Editing an antibody Fv against an NTF2 fold protein

An asparagine on a short target loop stood out at this site, held by the starting antibody's light chain through both packing and backbone hydrogen bonding. The target was an NTF2 fold domain-containing protein from Gammaproteobacteria. All structures here were modelled, so every binding effect is a prediction rather than a measurement.

Target: MEKIYESRIVDEFEGWDGDKTYELDNGSIWKLVSYKYQYRYKYRPKAVIYRNNGSYYLEVEGMGEALRVYRL

Starting Fv: VH: EVQLVQSGAEVKKPGSSVKVSCKASGGTFSKQAISWVRQAPGQGLEWMGGIIPRLGETNYAQKFQGRVTITADESTSTAYMELSSLRSEDTAVYYCARGDRGSIAGLDSWGQGTLVTVSS VL: NFMLTQPHSVSESPGKTVTISCTRSSGDTDIFAVYWYQQRPGSAPTTVIYRTNERPSGVPDRFSGSIDSSSNSASLTISGLKTEDEADYYCQSVDSDSTKRVFGGGTKLTVL

The predicted pose of the binder on its target:
Amino acid sequence: MEKIYESRIVDEFEGWDGDKTYELDNGSIWKLVSYKYQYRYKYRPKAVIYRNNGSYYLEVEGMGEALRVYRL
Amino acid sequence: EVQLVQSGAEVKKPGSSVKVSCKASGGTFSKQAISWVRQAPGQGLEWMGGIIPRLGETNYAQKFQGRVTITADESTSTAYMELSSLRSEDTAVYYCARGDRGSIAGLDSWGQGTLVTVSS
Amino acid sequence: NFMLTQPHSVSESPGKTVTISCTRSSGDTDIFAVYWYQQRPGSAPTTVIYRTNERPSGVPDRFSGSIDSSSNSASLTISGLKTEDEADYYCQSVDSDSTKRVFGGGTKLTVL
């Protein structure tokens, strides 16, 4: 996987929710490809976007494995 | 509405230090990102560094690494920038500014500026 | 590192439209969120465009921002120019790891 962006989530992160969007400090906005729900509160957690074979993945500090996302 | 009020102008000698304050009013100070930007006479804007008080995190431009210290005091809602080993080329107006939505993507409020003059 | 390149100066007559460009030198073909600041002589900067194309409260709707991904550039457009618009204009964005703010060199707008 190639690291493309290394940033932070803007303001509050309330965990994974397939209905939510995730805005990074660099102004990019991402949404989960698949539904997942996992509540976890973090303030401005570190976030990394990876690219692999034309797909994008979002990793959030303390949330485990990066999840597949698409850019809005 | 957030307002940023900075300390007054200073005249300094080469080799000394200056500490500029930036008092924020309005909003929740701990969630803000405060940046310091300077402007030498007739020149453009130059980012120096910033702080996110709630995280205790600071970031400095490489040019100023080792000479600048940015701190915050949540009890007084005040950020500080201290620049050491002053040289004549450090003569500039120093601005504090608040990050848009507590992020570092951009700035949404600016202090009035503090002129620091370094002369022998 | 990347740079943001602006024209050094632009001029136009009152009532006309001007566009100030801001070109990113390297990195992703999409530019990150771009902010625009206005600085009148002797004054602190003020923000005239948030997040590429949003206006703060109190900024006239004749100010607008846009992006052209094909040229990796952003633009500030000011229509219906007024003499009060005469100022320096700076674009600003962040680096790919979001730790640094990078300013363009600034553009002096003269309203003739």

H: and L: mark heavy and light chain residues, and unprefixed residues belong to the target. Numbering is sequential along each chain. Each mutant was built on and compared with the current lead, initially the starting Fv.

Mutant 1 combined H:Ser103 to Asp, L:Val94 to Ala and L:Asp97 to Ala. The serine had grazed Val10, Asp25 and Arg44, the valine had packed against Asn26, and the aspartate had brushed Glu6 and Ser7. The prediction: probable impairment. No reliable pose emerged, though a new carboxylate near Asp25 or reduced packing on Asn26 could have contributed.

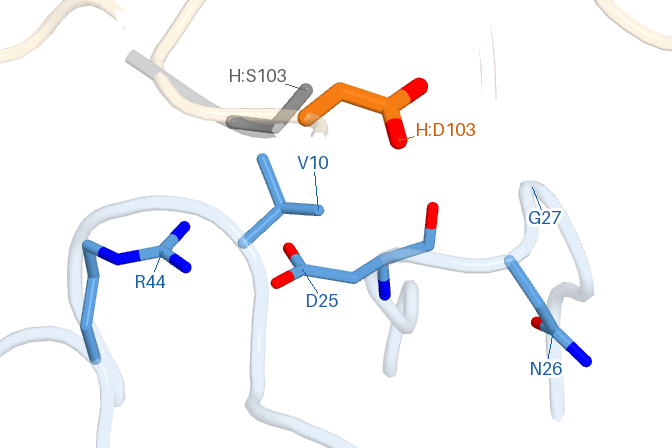
H:Ser103 to Asp near Val10, Asp25 and Arg44, with the old side chain gray, the new one orange and target residues blue. These views use one predicted model apiece and draw its polar contacts as dashes; a bond that most other predictions lack is treated as absent in the text.

Mutant 2 changed H:Ser30 to Asp, H:Arg54 to Tyr and H:Leu55 to Phe. The serine had no steady contact; both CDR-H2 residues had rested on Tyr43, and the arginine had hydrogen-bonded to Tyr41. These edits hurt predicted binding. The Fv could not be placed confidently, leaving the cause unclear.

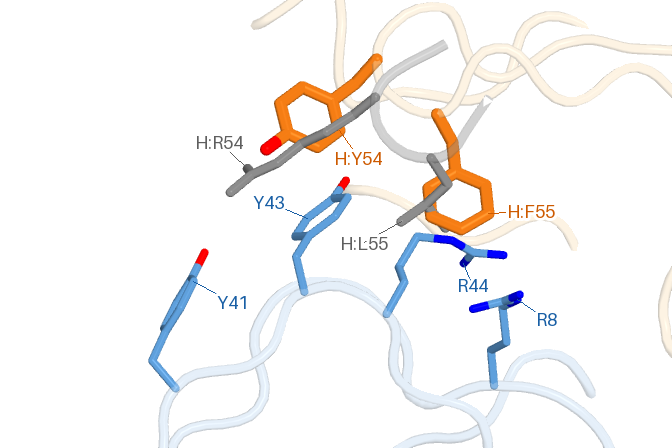
H:Arg54 to Tyr and H:Leu55 to Phe near Tyr41, Tyr43 and Arg44.

Mutant 3 changed H:Ser30 to Met, H:Leu55 to Asp and H:Ile104 to Val. The serine had lacked a partner, the leucine had covered Tyr43 and Arg44, and the isoleucine had touched Asp25. I called it neutral for predicted binding. H:Asp55 kept only Tyr43, H:Val104 kept Asp25, and H:Met30 found no partner. New contacts from L:Ile31 may have offset the losses.

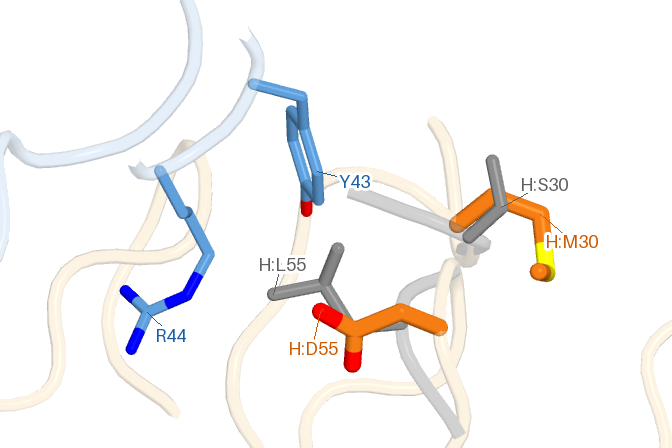
H:Leu55 to Asp and H:Ser30 to Met with Tyr43 and Arg44, the old binder overlaid on the new pose.

Mutant 4 combined H:Arg54 to Gln, H:Arg101 to Lys and L:Asp28 to Glu. H:Arg54 had engaged Tyr41 and Tyr43, H:Arg101 had salt-bridged Glu23, and L:Asp28 had no steady contact. The prediction: a probable wash. Both heavy positions loosened, perhaps balanced by new salt bridges from L:Glu28 to target Arg51 and from L:Arg51 to Glu23. The starting Fv remained the current lead.

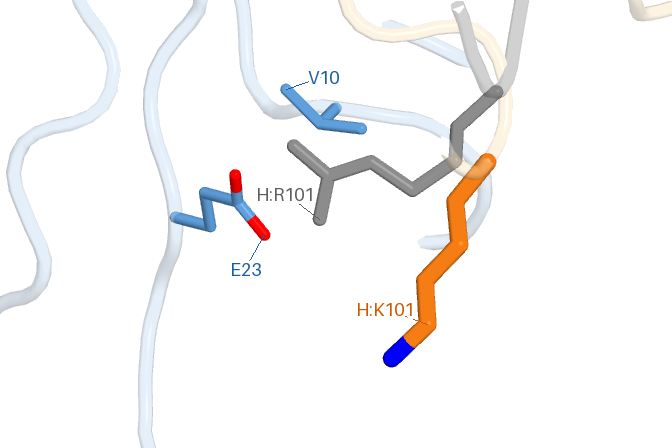
H:Arg101 to Lys near Val10 and Glu23.

Mutant 5 changed H:Ile104 to Phe in CDR-H3 and L:Ile31 to Leu in CDR-L1. The former had lain against Asp25, while the latter had no steady contact. The pair helped predicted binding and became the current lead. H:Phe104 kept the packing and added a backbone hydrogen bond to Asp25; L:Leu31 made a backbone bond to Tyr5 and touched Trp30. The new shapes may have seated both loops closer to the target.

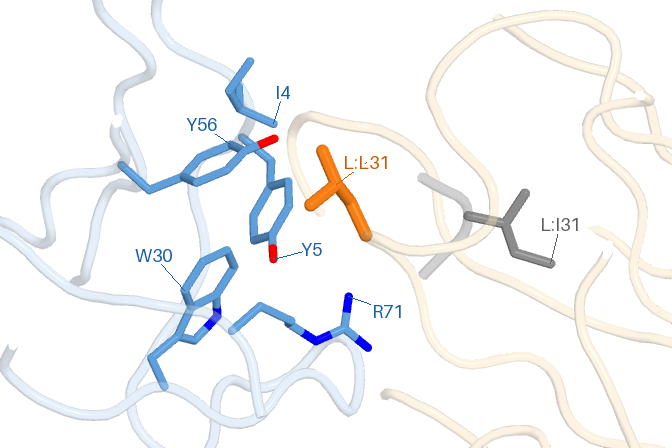
L:Ile31 to Leu near Tyr5, Trp30 and Tyr56, the old binder overlaid on the new pose.

Mutant 6 combined H:Phe104 to Val, L:Leu31 to Ile and L:Ala33 to Pro. Besides the contacts just described, this involved the alanine's backbone bond with Asn26 and its packing on Gly27. I judged it a predicted loser. No dependable pose formed. Proline lacks an amide hydrogen and restricts the backbone, so it may have disrupted the Asn26 pairing.

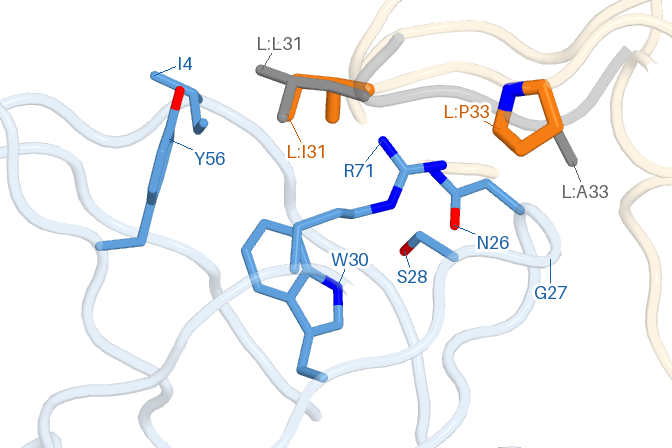
L:Leu31 to Ile and L:Ala33 to Pro near Asn26, Gly27 and Trp30.

Mutant 7 changed H:Arg101 to Lys and H:Gly102 to Ser in CDR-H3. The arginine had paired with Glu23, and the glycine backbone had bonded to Arg44. The prediction: probable improvement, making this the current lead. Both interactions survived, H:Lys101 packed against Val10, and H:Ser102 hydrogen-bonded to Asp11. H:Ser103 also bonded to Asp25 and L:Arg51 paired with Glu23, although H:Lys31 and H:Arg54 lost contacts. A small hydroxyl plausibly suited this acidic loop, but neither edit was tested alone.

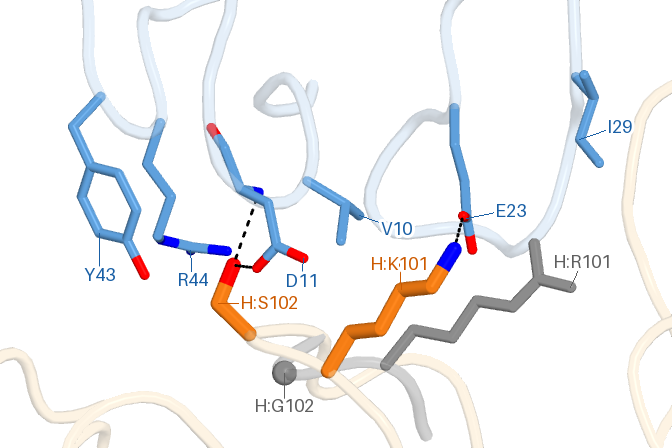
H:Arg101 to Lys and H:Gly102 to Ser near Val10, Asp11, Glu23 and Arg44.

Mutant 8 combined H:Leu55 to Tyr, L:Ser96 to Asp and L:Asp97 to Asn. The leucine had touched Tyr43; in CDR-L3, the serine had paired backbones with Glu6, which the aspartate only grazed. The set helped predicted binding and became the current lead. Those contacts persisted, while H:Glu57 gave up its Arg8 salt bridge and packed against Arg44, and L:Arg101 bonded to the Asp25 backbone. The benefit may therefore have been indirect.

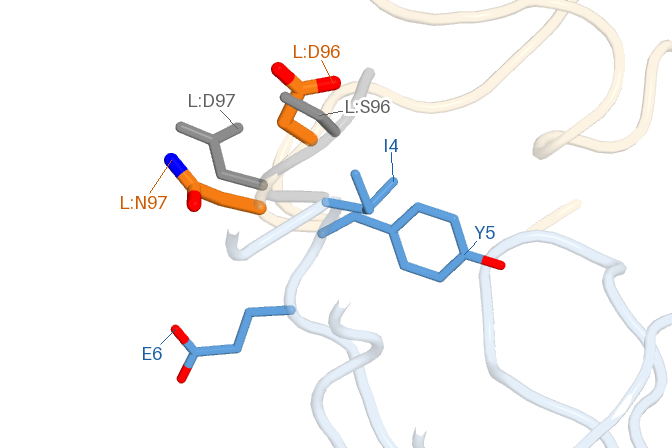
L:Ser96 to Asp and L:Asp97 to Asn near Ile4, Tyr5 and Glu6.

Mutant 9 changed H:Tyr55 to Asp and L:Asn97 to Asp. The tyrosine had leaned on Tyr43, and the asparagine had brushed Glu6. I called it a loser for predicted binding. H:Asp55 scarcely reached Tyr43, and H:Ser102 loosened on Asp11. Lost ring packing was a plausible cause, since the aspartate tolerated in mutant 3 had replaced leucine and kept its Tyr43 contact.

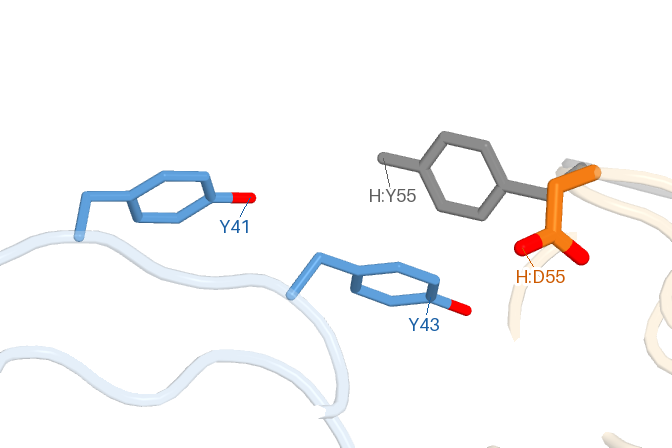
H:Tyr55 to Asp near Tyr41 and Tyr43.

Mutant 10 changed L:Arg51 to Gly and L:Asp96 to His. The CDR-L2 arginine had salt-bridged Glu23 and touched Gly27; the aspartate had paired backbones with Glu6. The prediction: probable severe impairment. L:His96 preserved the backbone bond, but L:Gly51 held nothing, suggesting that losing the positive charge beside Glu23 was costly.

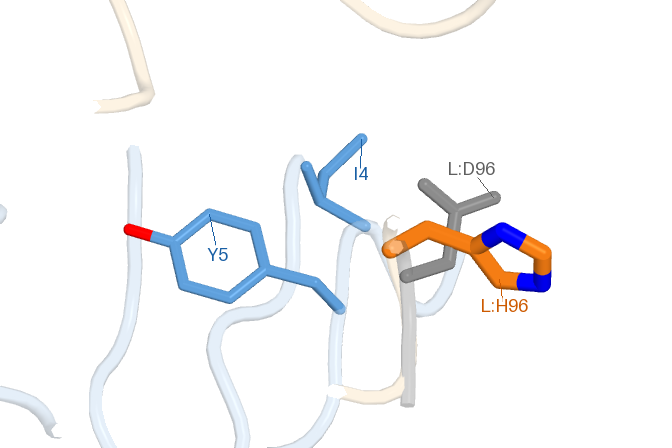
L:Asp96 to His near Ile4 and Tyr5.

Mutant 11 changed L:Phe32 to Leu and L:Tyr35 to Thr. The phenylalanine had rested against Tyr5 and Asn26, and the tyrosine had skimmed Gly27. These edits greatly hurt predicted binding. L:Leu32 kept its partners and L:Thr35 had none, while neighbouring CDR-L1 residues lost bonds to target Arg51, Arg71 and Tyr5. One or both rings may have braced the loop.

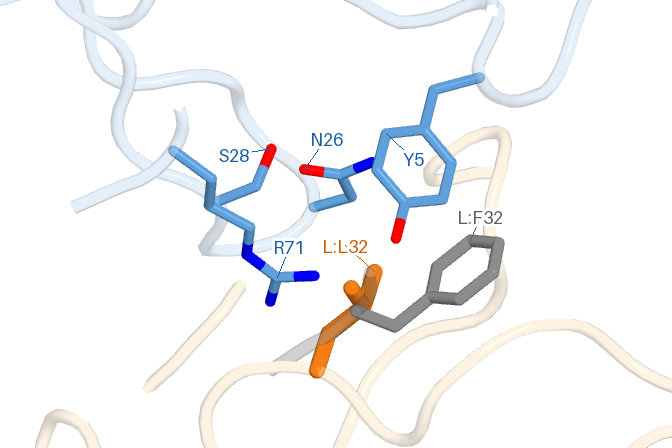
L:Phe32 to Leu near Tyr5, Asn26 and Arg71.

Mutant 12 combined L:Ala33 to Val and L:Asn97 to Asp. The alanine had bonded to Asn26 and touched Gly27, while the asparagine had grazed Glu6. I rated it neutral for predicted binding, and it was not kept. L:Val33 packed across Asn26, Gly27 and Ser28 without the backbone bond, possibly an even trade.

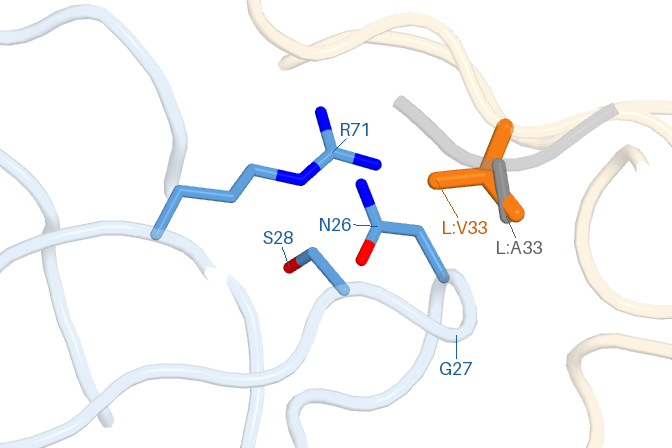
L:Ala33 to Val near Asn26, Gly27 and Ser28.

Mutant 13 changed H:Ile52 to Trp, H:Lys101 to Arg and L:Asp30 to Glu. The isoleucine had touched Arg44, the lysine had engaged Val10, Asp11 and Glu23, and the aspartate backbone had bonded to Arg71. The prediction: probable impairment, and a large one. H:Trp52 and L:Glu30 kept their contacts, but H:Arg101 retained only Glu23. Salt bridges from H:Glu57 to Arg44 and H:Lys31 to Glu12 vanished, perhaps because bulkier residues displaced the heavy loops.

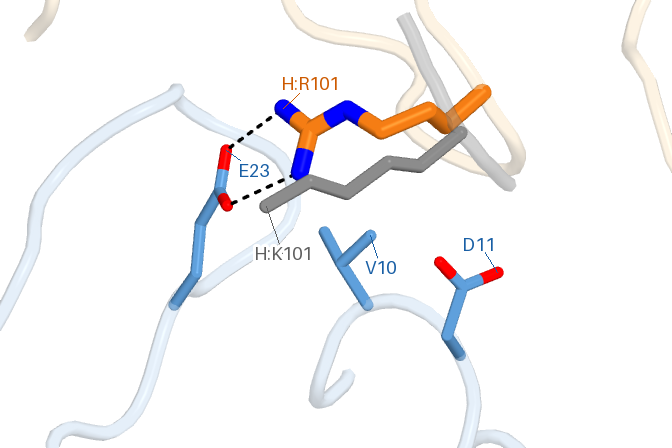
H:Lys101 to Arg near Val10, Asp11 and Glu23.

Mutant 14 changed H:Lys101 to Phe and L:Val94 to Asn. The lysine had lain along Val10 and Asp11 while pairing with Glu23, and the valine had touched Asn26. The pair badly hurt predicted binding. No trustworthy pose emerged; phenylalanine's inability to form a salt bridge was one possible reason.

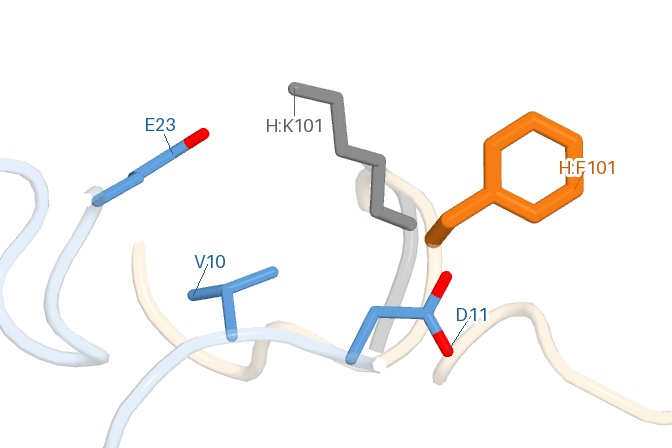
H:Lys101 to Phe near Val10, Asp11 and Glu23.

Mutant 15 combined H:Tyr55 to Ile and H:Ser102 to Asp. The tyrosine had contacted Tyr43, and the serine had bonded to Asp11 and Arg44. I called it a predicted loser by a wide margin. H:Ile55 still touched Tyr43. H:Asp102 bonded to Tyr43 and Arg44 but placed negative charge beside Asp11, likely exchanging hydrogen bonding there for repulsion.

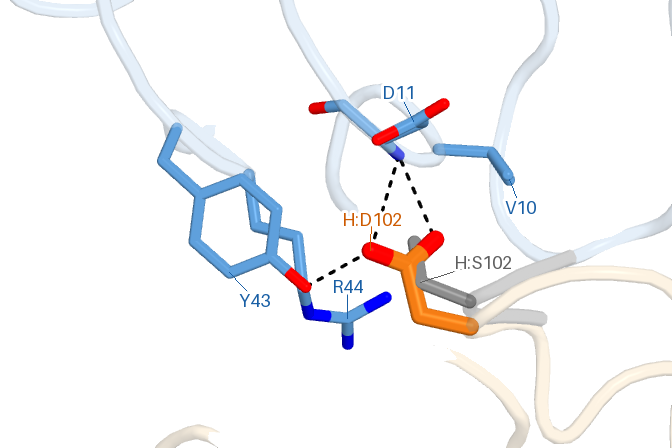
H:Ser102 to Asp near Asp11, Tyr43 and Arg44.

Mutant 16 changed H:Tyr55 to Ser and L:Val94 to Trp. The old residues had packed against Tyr43 and Asn26, respectively. The prediction: probable major impairment. H:Ser55 hardly met Tyr43, and L:Trp94 reached both Asn26 and Tyr5, while backbone bonds from H:Ala105 to Asp25 and L:Leu31 to Tyr5 disappeared. Crowding by the indole, lost tyrosine packing or both may have been responsible.

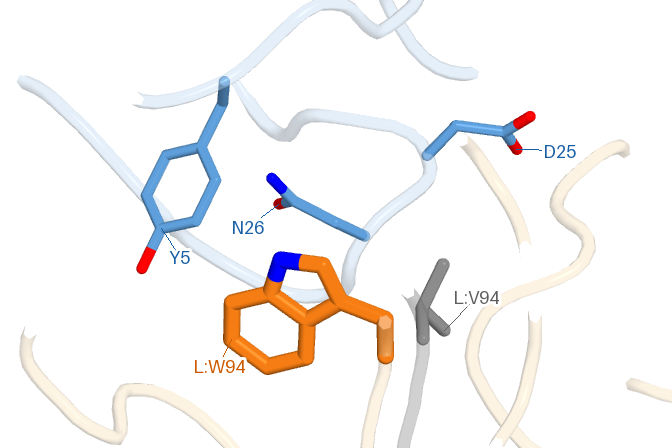
L:Val94 to Trp near Tyr5, Asp25 and Asn26.

The best design was mutant 8, carrying H:Leu55 to Tyr, H:Arg101 to Lys, H:Gly102 to Ser, H:Ile104 to Phe, L:Ile31 to Leu, L:Ser96 to Asp and L:Asp97 to Asn. It was predicted to bind far better than the start, with moderate confidence in its interface.

Final Fv: VH: EVQLVQSGAEVKKPGSSVKVSCKASGGTFSKQAISWVRQAPGQGLEWMGGIIPRYGETNYAQKFQGRVTITADESTSTAYMELSSLRSEDTAVYYCARGDKSSFAGLDSWGQGTLVTVSS VL: NFMLTQPHSVSESPGKTVTISCTRSSGDTDLFAVYWYQQRPGSAPTTVIYRTNERPSGVPDRFSGSIDSSSNSASLTISGLKTEDEADYYCQSVDDNSTKRVFGGGTKLTVL

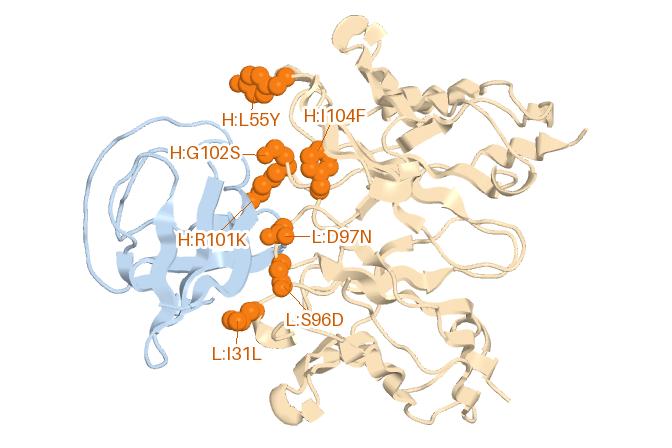
The final complex, with the target pale blue, the binder pale orange and side chains differing from the start as orange spheres.

The predictions favored meeting the target's acidic patch with positive charges and small hydrogen-bond donors: H:Lys101 and L:Arg51 at Glu23, H:Ser102 at Asp11, and H:Ser103 and L:Arg101 at Asp25. Around that patch, they favored aromatic H:Tyr55 on Tyr43, aromatic L:Phe32 and compact L:Val94 on Asn26, and hydrophobic H:Phe104 and L:Leu31 in loops whose backbones bonded to Asp25 and Tyr5.

They disfavored mutants with acids at H:102 or H:103, lost positive charge near Glu23, tryptophan at H:52 or L:94, proline at L:33, or smaller replacements for the rings at H:55, L:32 and L:35. Because edits always came in groups, each single-position preference remained an inference.